# A nanobody against an archaeal DsrE family protein

The binder, a 125-residue nanobody, covers a mostly helical surface of a DsrE family protein from Archaea. The patch has a hydrophobic middle, with charged side chains and loop residues around it. Every structure and binding effect described here is a computed prediction, not a measurement.

Target sequence: MLILITEAPYGSEDAYAGFRAALMTAVNGMKTSVLFMDDGVYNLIDKQHPVDAPSNLKEIKILRGLDVEIYCMKNGLEKRGVKLPEYVKVVDNISELVLKNEVILTF

Starting binder: QVQLVESGGGSVQAGGSLRLSCAASGRTFSNFNMAWFRQAPGKERENVAVILSVDDFTYYAESVKGRFTISRDNAKNTVYLQMNSLKPEDTAVYYCAARDPYRKGVRREPSYDYWGQGTQVTVSS

Computed backbone of the complex, before any changes:
């Protein structure tokens, strides 16, 4: 299963719903991957930067503990100047991930 | 010769409590993610709770949050499920499962590598 997260954590329930979907599939033993793209790349920011922004790094740590693969779109990084954690895999386009997965959910 | 054996099931009235145990043998599971699943007759098997090997982080299905607690005792190679405030909808066969988060190679099956035989829990009105 591939979960696309396209929304920033700020004031939006869509990113949270994406994390919950990824968590539910992973705990049930399904192979799960998450791709952050567009404004979704802001979910990968270290908490040190914006003091008033929510952080999803705890949720990402949980997903990593469940063997969830974490990806980020290259163009989302370049447009936004976001520094990534080392464990995030950068991809140029989503085609390979889409072809590998029977079910894709966008949030 | 790896085995997971559940125990502690039985019949209880609604509002009661039970404690399930999952004893592991044949290898140490301290580095495994451990889980409880349940399956009621005619329904799909569903996750109830998970305890990760890292940080002992716990996850609970929404239907059991606040009522069930997963824990582990690595010295006894055992995982527990404390079930409080039981409801008739909790009636099911409960299974213990284990996942090696460091398993190498292509995974060909659902993510949990070992399963117990299950223990019946029956909650009457």
């Amino acid at each position: 299963m591939l979960i696309l997260i396209t929304e920033a954590p700020y004031g939006s329930e869509d990113a949270y719903a994406g994390f919950r979907a990824a968590l539910m599939t992973a705990v049930n033993g399904m192979k799960t991957s998450v791709l952050f793209m567009d404004d979704g790349v802001y979910n990968l920011i270290d908490k040190q930067h914006p003091v008033d922004a929510p952080s999803n790094l705890k949720e990402i740590k949980i997903l990593r503990g469940l063997d969830v693969e974490i990806y980020c779109m290259k163009n989302g990084l370049e447009k936004r100047g976001v520094k990534l954690p080392e464990y995030v895999k950068v991809v140029d386009n989503i085609s390979e991930l889409v072809l590998k997965n029977e079910v894709i959910l966008t949030f | 010769q790896v085995q997971l054996v559940e125990s502690g099931g039985g019949s209880v009235q609604a509002g009661g409590s039970l404690r399930l145990s999952c004893a592991a043998s044949g290898r140490t599971f301290s580095n495994f993610n451990m889980a409880w699943f349940r399956q009621a007759p005619g329904k799909e098997r569903e996750n109830v709770a998970v305890i990760l090997s890292v940080d002992d982080f716990t996850y609970y299905a929404e239907s059991v949050k606040g009522r069930f607690t997963i824990s582990r005792d690595n010295a006894k190679n055992t995982v527990y499920l404390q079930m409080n405030s039981l409801k008739p909808e909790d009636t099911a066969v409960y299974y213990c499962a284990a996942r090696d988060p460091y398993r190498k190679g292509v995974r060909r099956e659902p993510s949990y590598d070992y399963w117990g035989q299950g223990t019946q829990v029956t909650v009457s009105s």

Numbering is sequential along each chain, with no antibody scheme. The target's helices contribute R20, L23, M24, V27, N28, K61, I62, R64, G65 and L66 to the site, and its loops add G29 and D67. Each trial makes one swap in the reference, the best design so far.

## 1. D113E

Binder D113, in CDR3, has no lasting contact with the target. If D113E is made, the binder is predicted to bind worse. The variant has no reliable pose, and the contacts do not explain the loss.

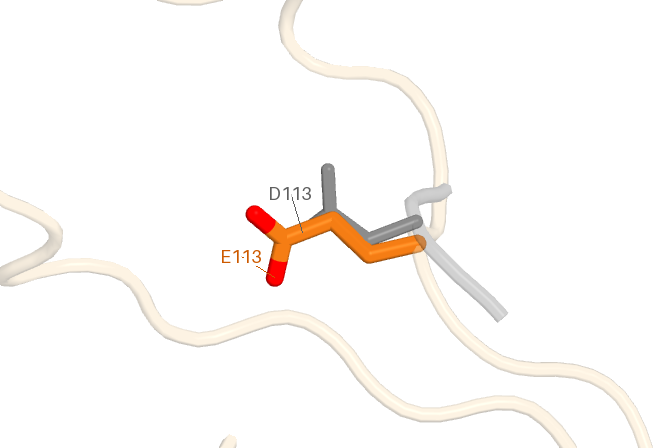
D113E, with the old side chain gray and the new one orange; target residues, blue in these close-ups, are too distant to appear here. Throughout, dashed lines are the polar contacts of just the one model drawn; some don't hold up in repeat predictions, and the text doesn't count them.

## 2. Y112Q

Binder Y112, in CDR3, hydrogen bonds to the backbone of target V27 and lies against G29. The Y112Q change seems to hurt predicted binding, and no dependable pose emerges. Glutamine can hydrogen bond, but probably cannot replace a flat ring resting on glycine.

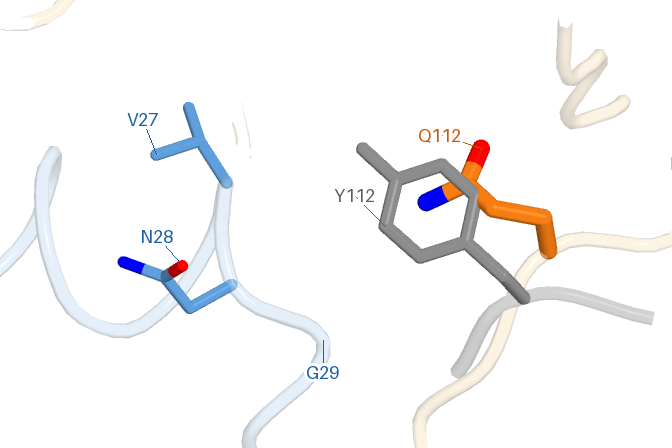
Y112Q beside target V27, N28 and G29.

## 3. Y59F

Binder Y59, in CDR2, rests on target L23 and V27. Predicted binding after Y59F is worse than that of the reference. The variant's placement is uncertain. Only the hydroxyl is removed, so it may matter, although no hydrogen bond to the target accounts for this.

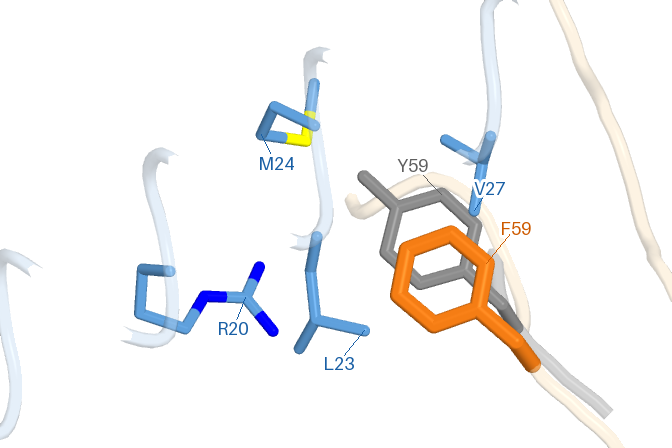
Y59F with target R20, L23, M24 and V27.

## 4. S111P

Binder S111, in CDR3, hydrogen bonds to the backbone of target G29 through both its main chain and its side chain. With S111P, the binder is expected to bind worse, and it finds no convincing pose. Proline has no amide hydrogen or hydroxyl and restricts the backbone, which may disrupt this part of the loop.

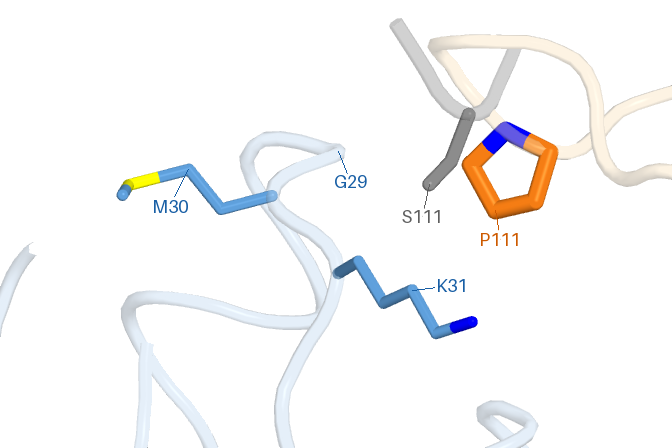
S111P near target G29, M30 and K31.

## 5. F57Q

Binder F57, in CDR2, leans on target I62. The F57Q change seems to weaken modelled binding, leaving the pose unresolved. Glutamine presumably gives up hydrophobic contact without supplying anything in return.

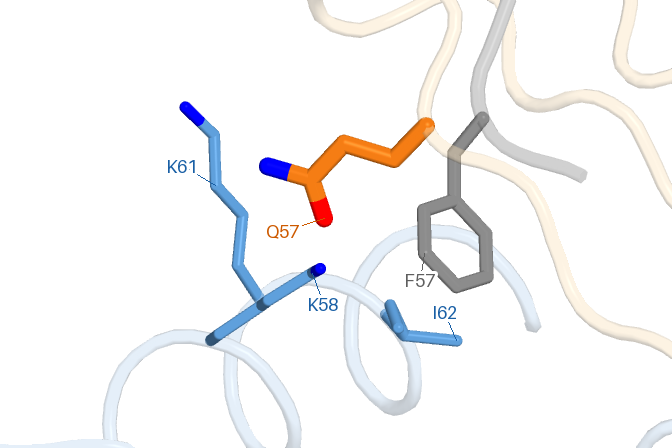
F57Q with target K58, K61 and I62.

## 6. F57E

This swap replaces the same binder ring, which touches target I62, with an acid. Computed binding after F57E is worse than that of the reference. Again there is no trustworthy pose. Target K61 is nearby, but a negative charge alone apparently does not make up for the ring.

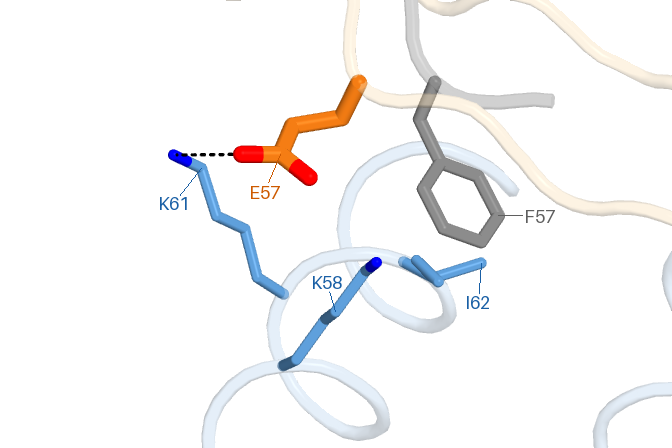
F57E with target K58, K61 and I62.

## 7. P101K

Binder P101, in CDR3, makes no persistent target contact. If P101K is made, the binder is predicted to bind better. K101 lies against target G65 and forms a salt bridge with D67. The gain likely comes from putting an unused position to work on an acidic loop residue. P101K joins the reference.

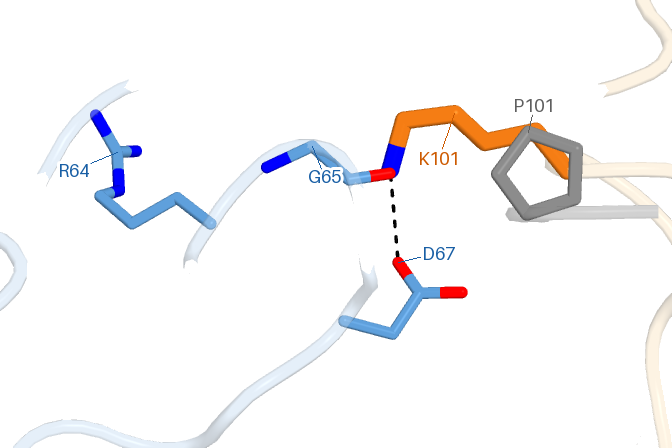
P101K facing target R64, G65 and D67.

## 8. Y112W

Binder Y112 touches target G29 and hydrogen bonds to the V27 backbone. The Y112W change seems to hurt predicted binding badly, and no reliable pose remains. Tryptophan is bulkier and holds its hydrogen bond donor elsewhere, so the site may need tyrosine's particular shape.

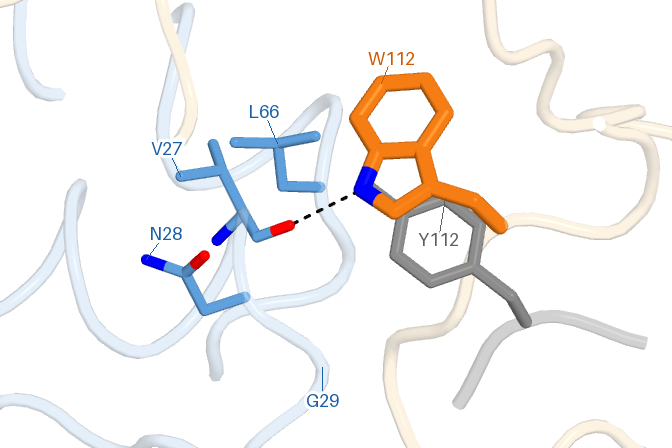
Y112W among target V27, N28, G29 and L66.

## 9. S111Y

Binder S111 sits against target G29 and hydrogen bonds to its backbone. Predicted binding after S111Y is better than that of the reference. Y111 spreads across target G29, L66 and D67 and hydrogen bonds to D67.

Binder R107 and Y112 gain packing against target K31 and V27, respectively. Binder R99 loses its packing against D67, and E109 lets go of target M30 and K31. The broad ring and its hydroxyl probably outweigh these losses and that of serine's hydrogen bonds. S111Y is carried forward.

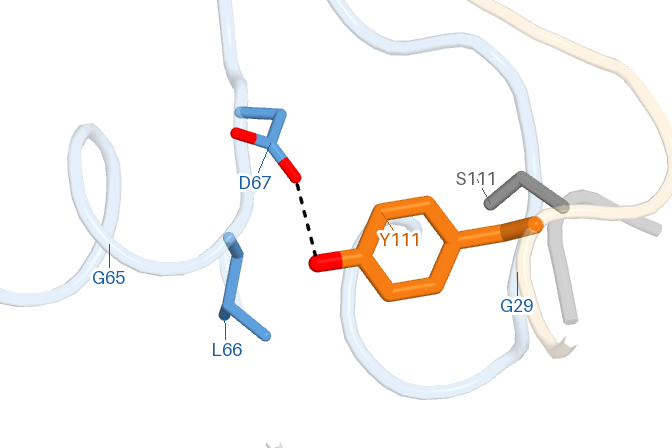
S111Y with target G29, G65, L66 and D67.

## 10. R99K

Binder R99, in CDR3, now only grazes target D67. With R99K, the binder is expected to bind about equally well. Lysine is just as marginal a contact, and binder R107 leaves target K31. Either base seems adequate at this fringe position, and the reference keeps R99.

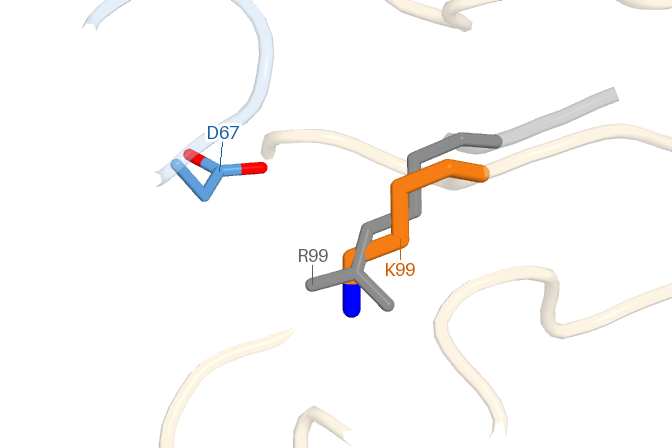
R99K near target D67.

## 11. Y111K

Binder Y111 covers target G29, L66 and D67 and hydrogen bonds to D67. The Y111K change seems to hurt modelled binding severely. K111 only brushes G29 and makes no salt bridge with D67. Binder K101 also loses a hydrogen bond to the target G65 backbone, R107 leaves K31, and Y112 stops packing against V27. The ring may be supporting its neighbors in CDR3.

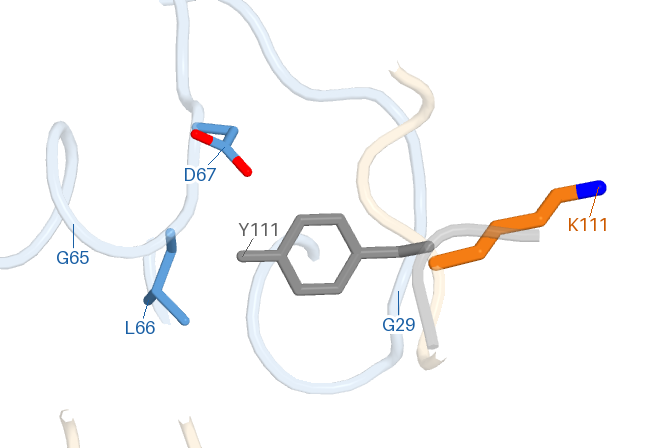
Y111K with target G29, G65, L66 and D67.

## 12. Y59W

Binder Y59 lies on the hydrophobic target residues L23 and V27. Computed binding after Y59W is far worse than that of the reference. W59 touches both, but the binder's framework contacts change. F37 leaves target N28, while N47 trades its packing against V27 and its hydrogen bond to N28 for a hydrogen bond to the V27 backbone. The larger ring probably unseats the framework. Together with Y59F, this suggests that both size and hydroxyl matter.

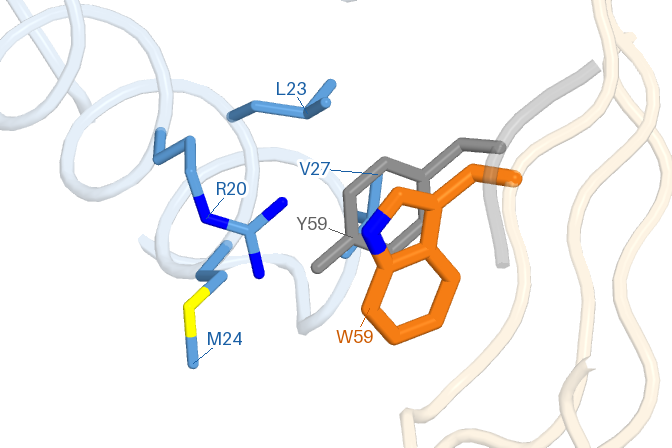
Y59W with target R20, L23, M24 and V27.

## 13. Y111H

The ring of binder Y111 spans target G29, L66 and D67, with a hydrogen bond to D67. If Y111H is made, the binder is predicted to bind far worse. No credible pose is found. Histidine is aromatic but shorter and more polar, and may reproduce neither tyrosine's coverage nor serine's close hydrogen bonding.

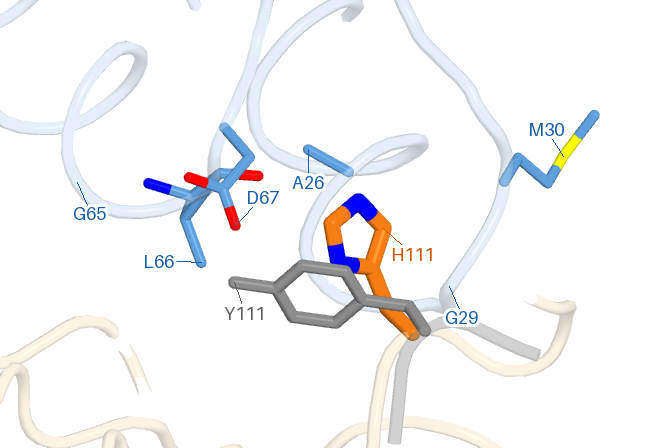
Y111H amid target A26, G29, M30, G65, L66 and D67.

## 14. Y112G

Binder Y112 now contacts both target V27 and G29, and still hydrogen bonds to the V27 backbone. The Y112G change seems to hurt predicted binding greatly, with no settled pose. Glycine removes the whole side chain and may loosen the loop. Like the glutamine and tryptophan variants, it points to a need for both ring and hydroxyl.

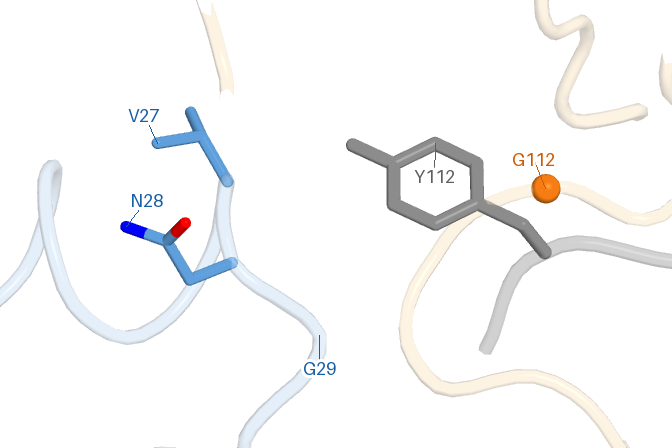
Y112G beside target V27, N28 and G29.

## 15. N33K

Binder N33, in CDR1, hydrogen bonds to the backbone of target G65. Modelled binding after N33K is worse than that of the reference. K33 keeps that bond and forms a salt bridge with target D67, which binder R107 now touches too. However, binder K101 loses its own bonds to G65 and D67, and Y112 loses its packing against V27. The lysines likely compete for the same partners.

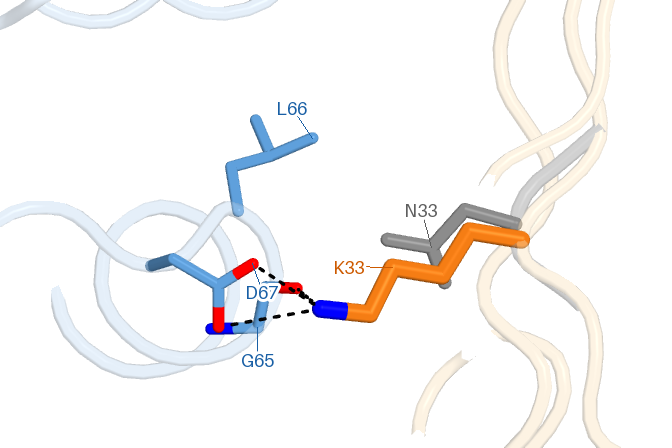
N33K with target G65, L66 and D67.

## 16. F57D

Binder F57 now rests against target K61 and I62. With F57D, the binder is expected to bind better. D57 gives up that packing for a salt bridge with K61, which also pairs with binder D55, while binder R107 loses contact with target K31.

Aspartate's short side chain may place the charge better than glutamate's. However, F57Q and F57E precede P101K and S111Y, so the different background could also matter. F57D enters the reference.

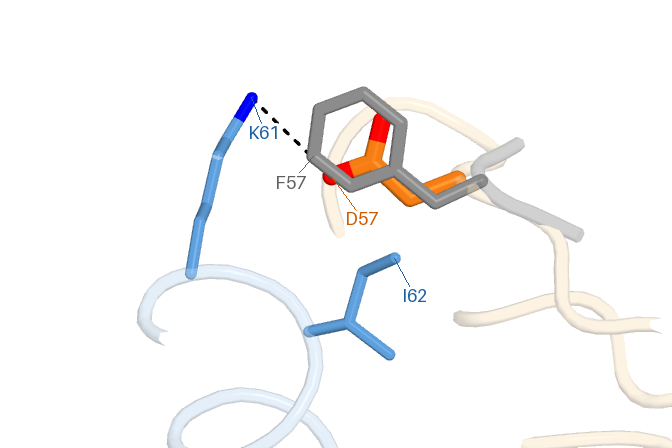
F57D facing target K61 and I62.

## 17. R108P

Binder R108, in CDR3, has no consistent target contact. The R108P change seems to do nothing to predicted binding. Proline makes no lasting contact either, and the loop apparently tolerates its rigidity here. The reference is unchanged.

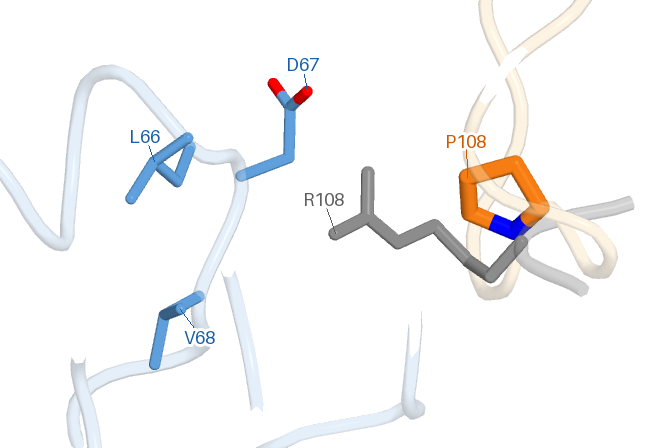
R108P with target L66, D67 and V68.

## 18. R108K

This swap puts another base in place of binder R108, which has no regular partner on the target. Computed binding after R108K is on par with that of the reference. Lysine also stays unengaged, suggesting that this side chain contributes little. R108 is retained.

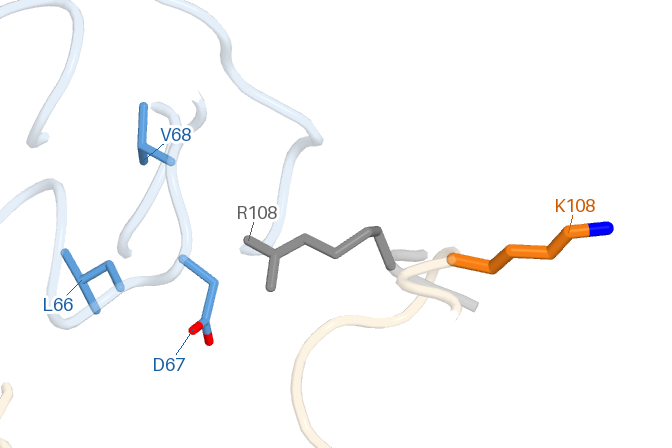
R108K with target L66, D67 and V68.

## The final design

The best design carries F57D/P101K/S111Y. It is predicted to bind far better than the starting binder, and its modelled interface is moderately confident.

Final binder: QVQLVESGGGSVQAGGSLRLSCAASGRTFSNFNMAWFRQAPGKERENVAVILSVDDDTYYAESVKGRFTISRDNAKNTVYLQMNSLKPEDTAVYYCAARDKYRKGVRREPYYDYWGQGTQVTVSS

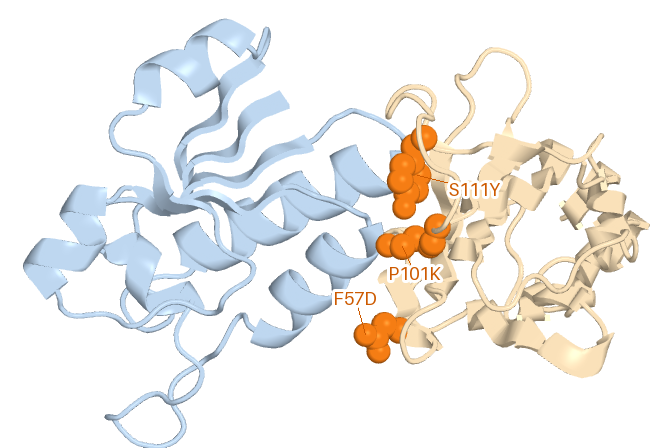
The final complex, with the target pale blue, the binder pale orange and the side chains that differ from the start as orange spheres.

## What this target wants from a binder

The predictions favor tyrosine at three binder positions: Y59 on target L23 and V27, Y112 on V27 and G29, and Y111 across G29, L66 and D67. Binder F37, N47, V50 and L52 complete the packing, though no trial changes them.

Around this core, they favor well-placed complementary charges: binder K101 at target D67, and a short acid, D57, alongside D55 at target K61. Binder E62 also pairs with target R20, and a neutral N33 holds the target G65 backbone. Binder positions 99 and 108 tolerate the swaps tried.

The predictions argue against replacing the tyrosines, even with other aromatics, and against adding a lysine at 33 to compete with K101. They also disfavor proline at 111, glutamate at 113 and, at least in the starting binder, glutamine or glutamate at 57.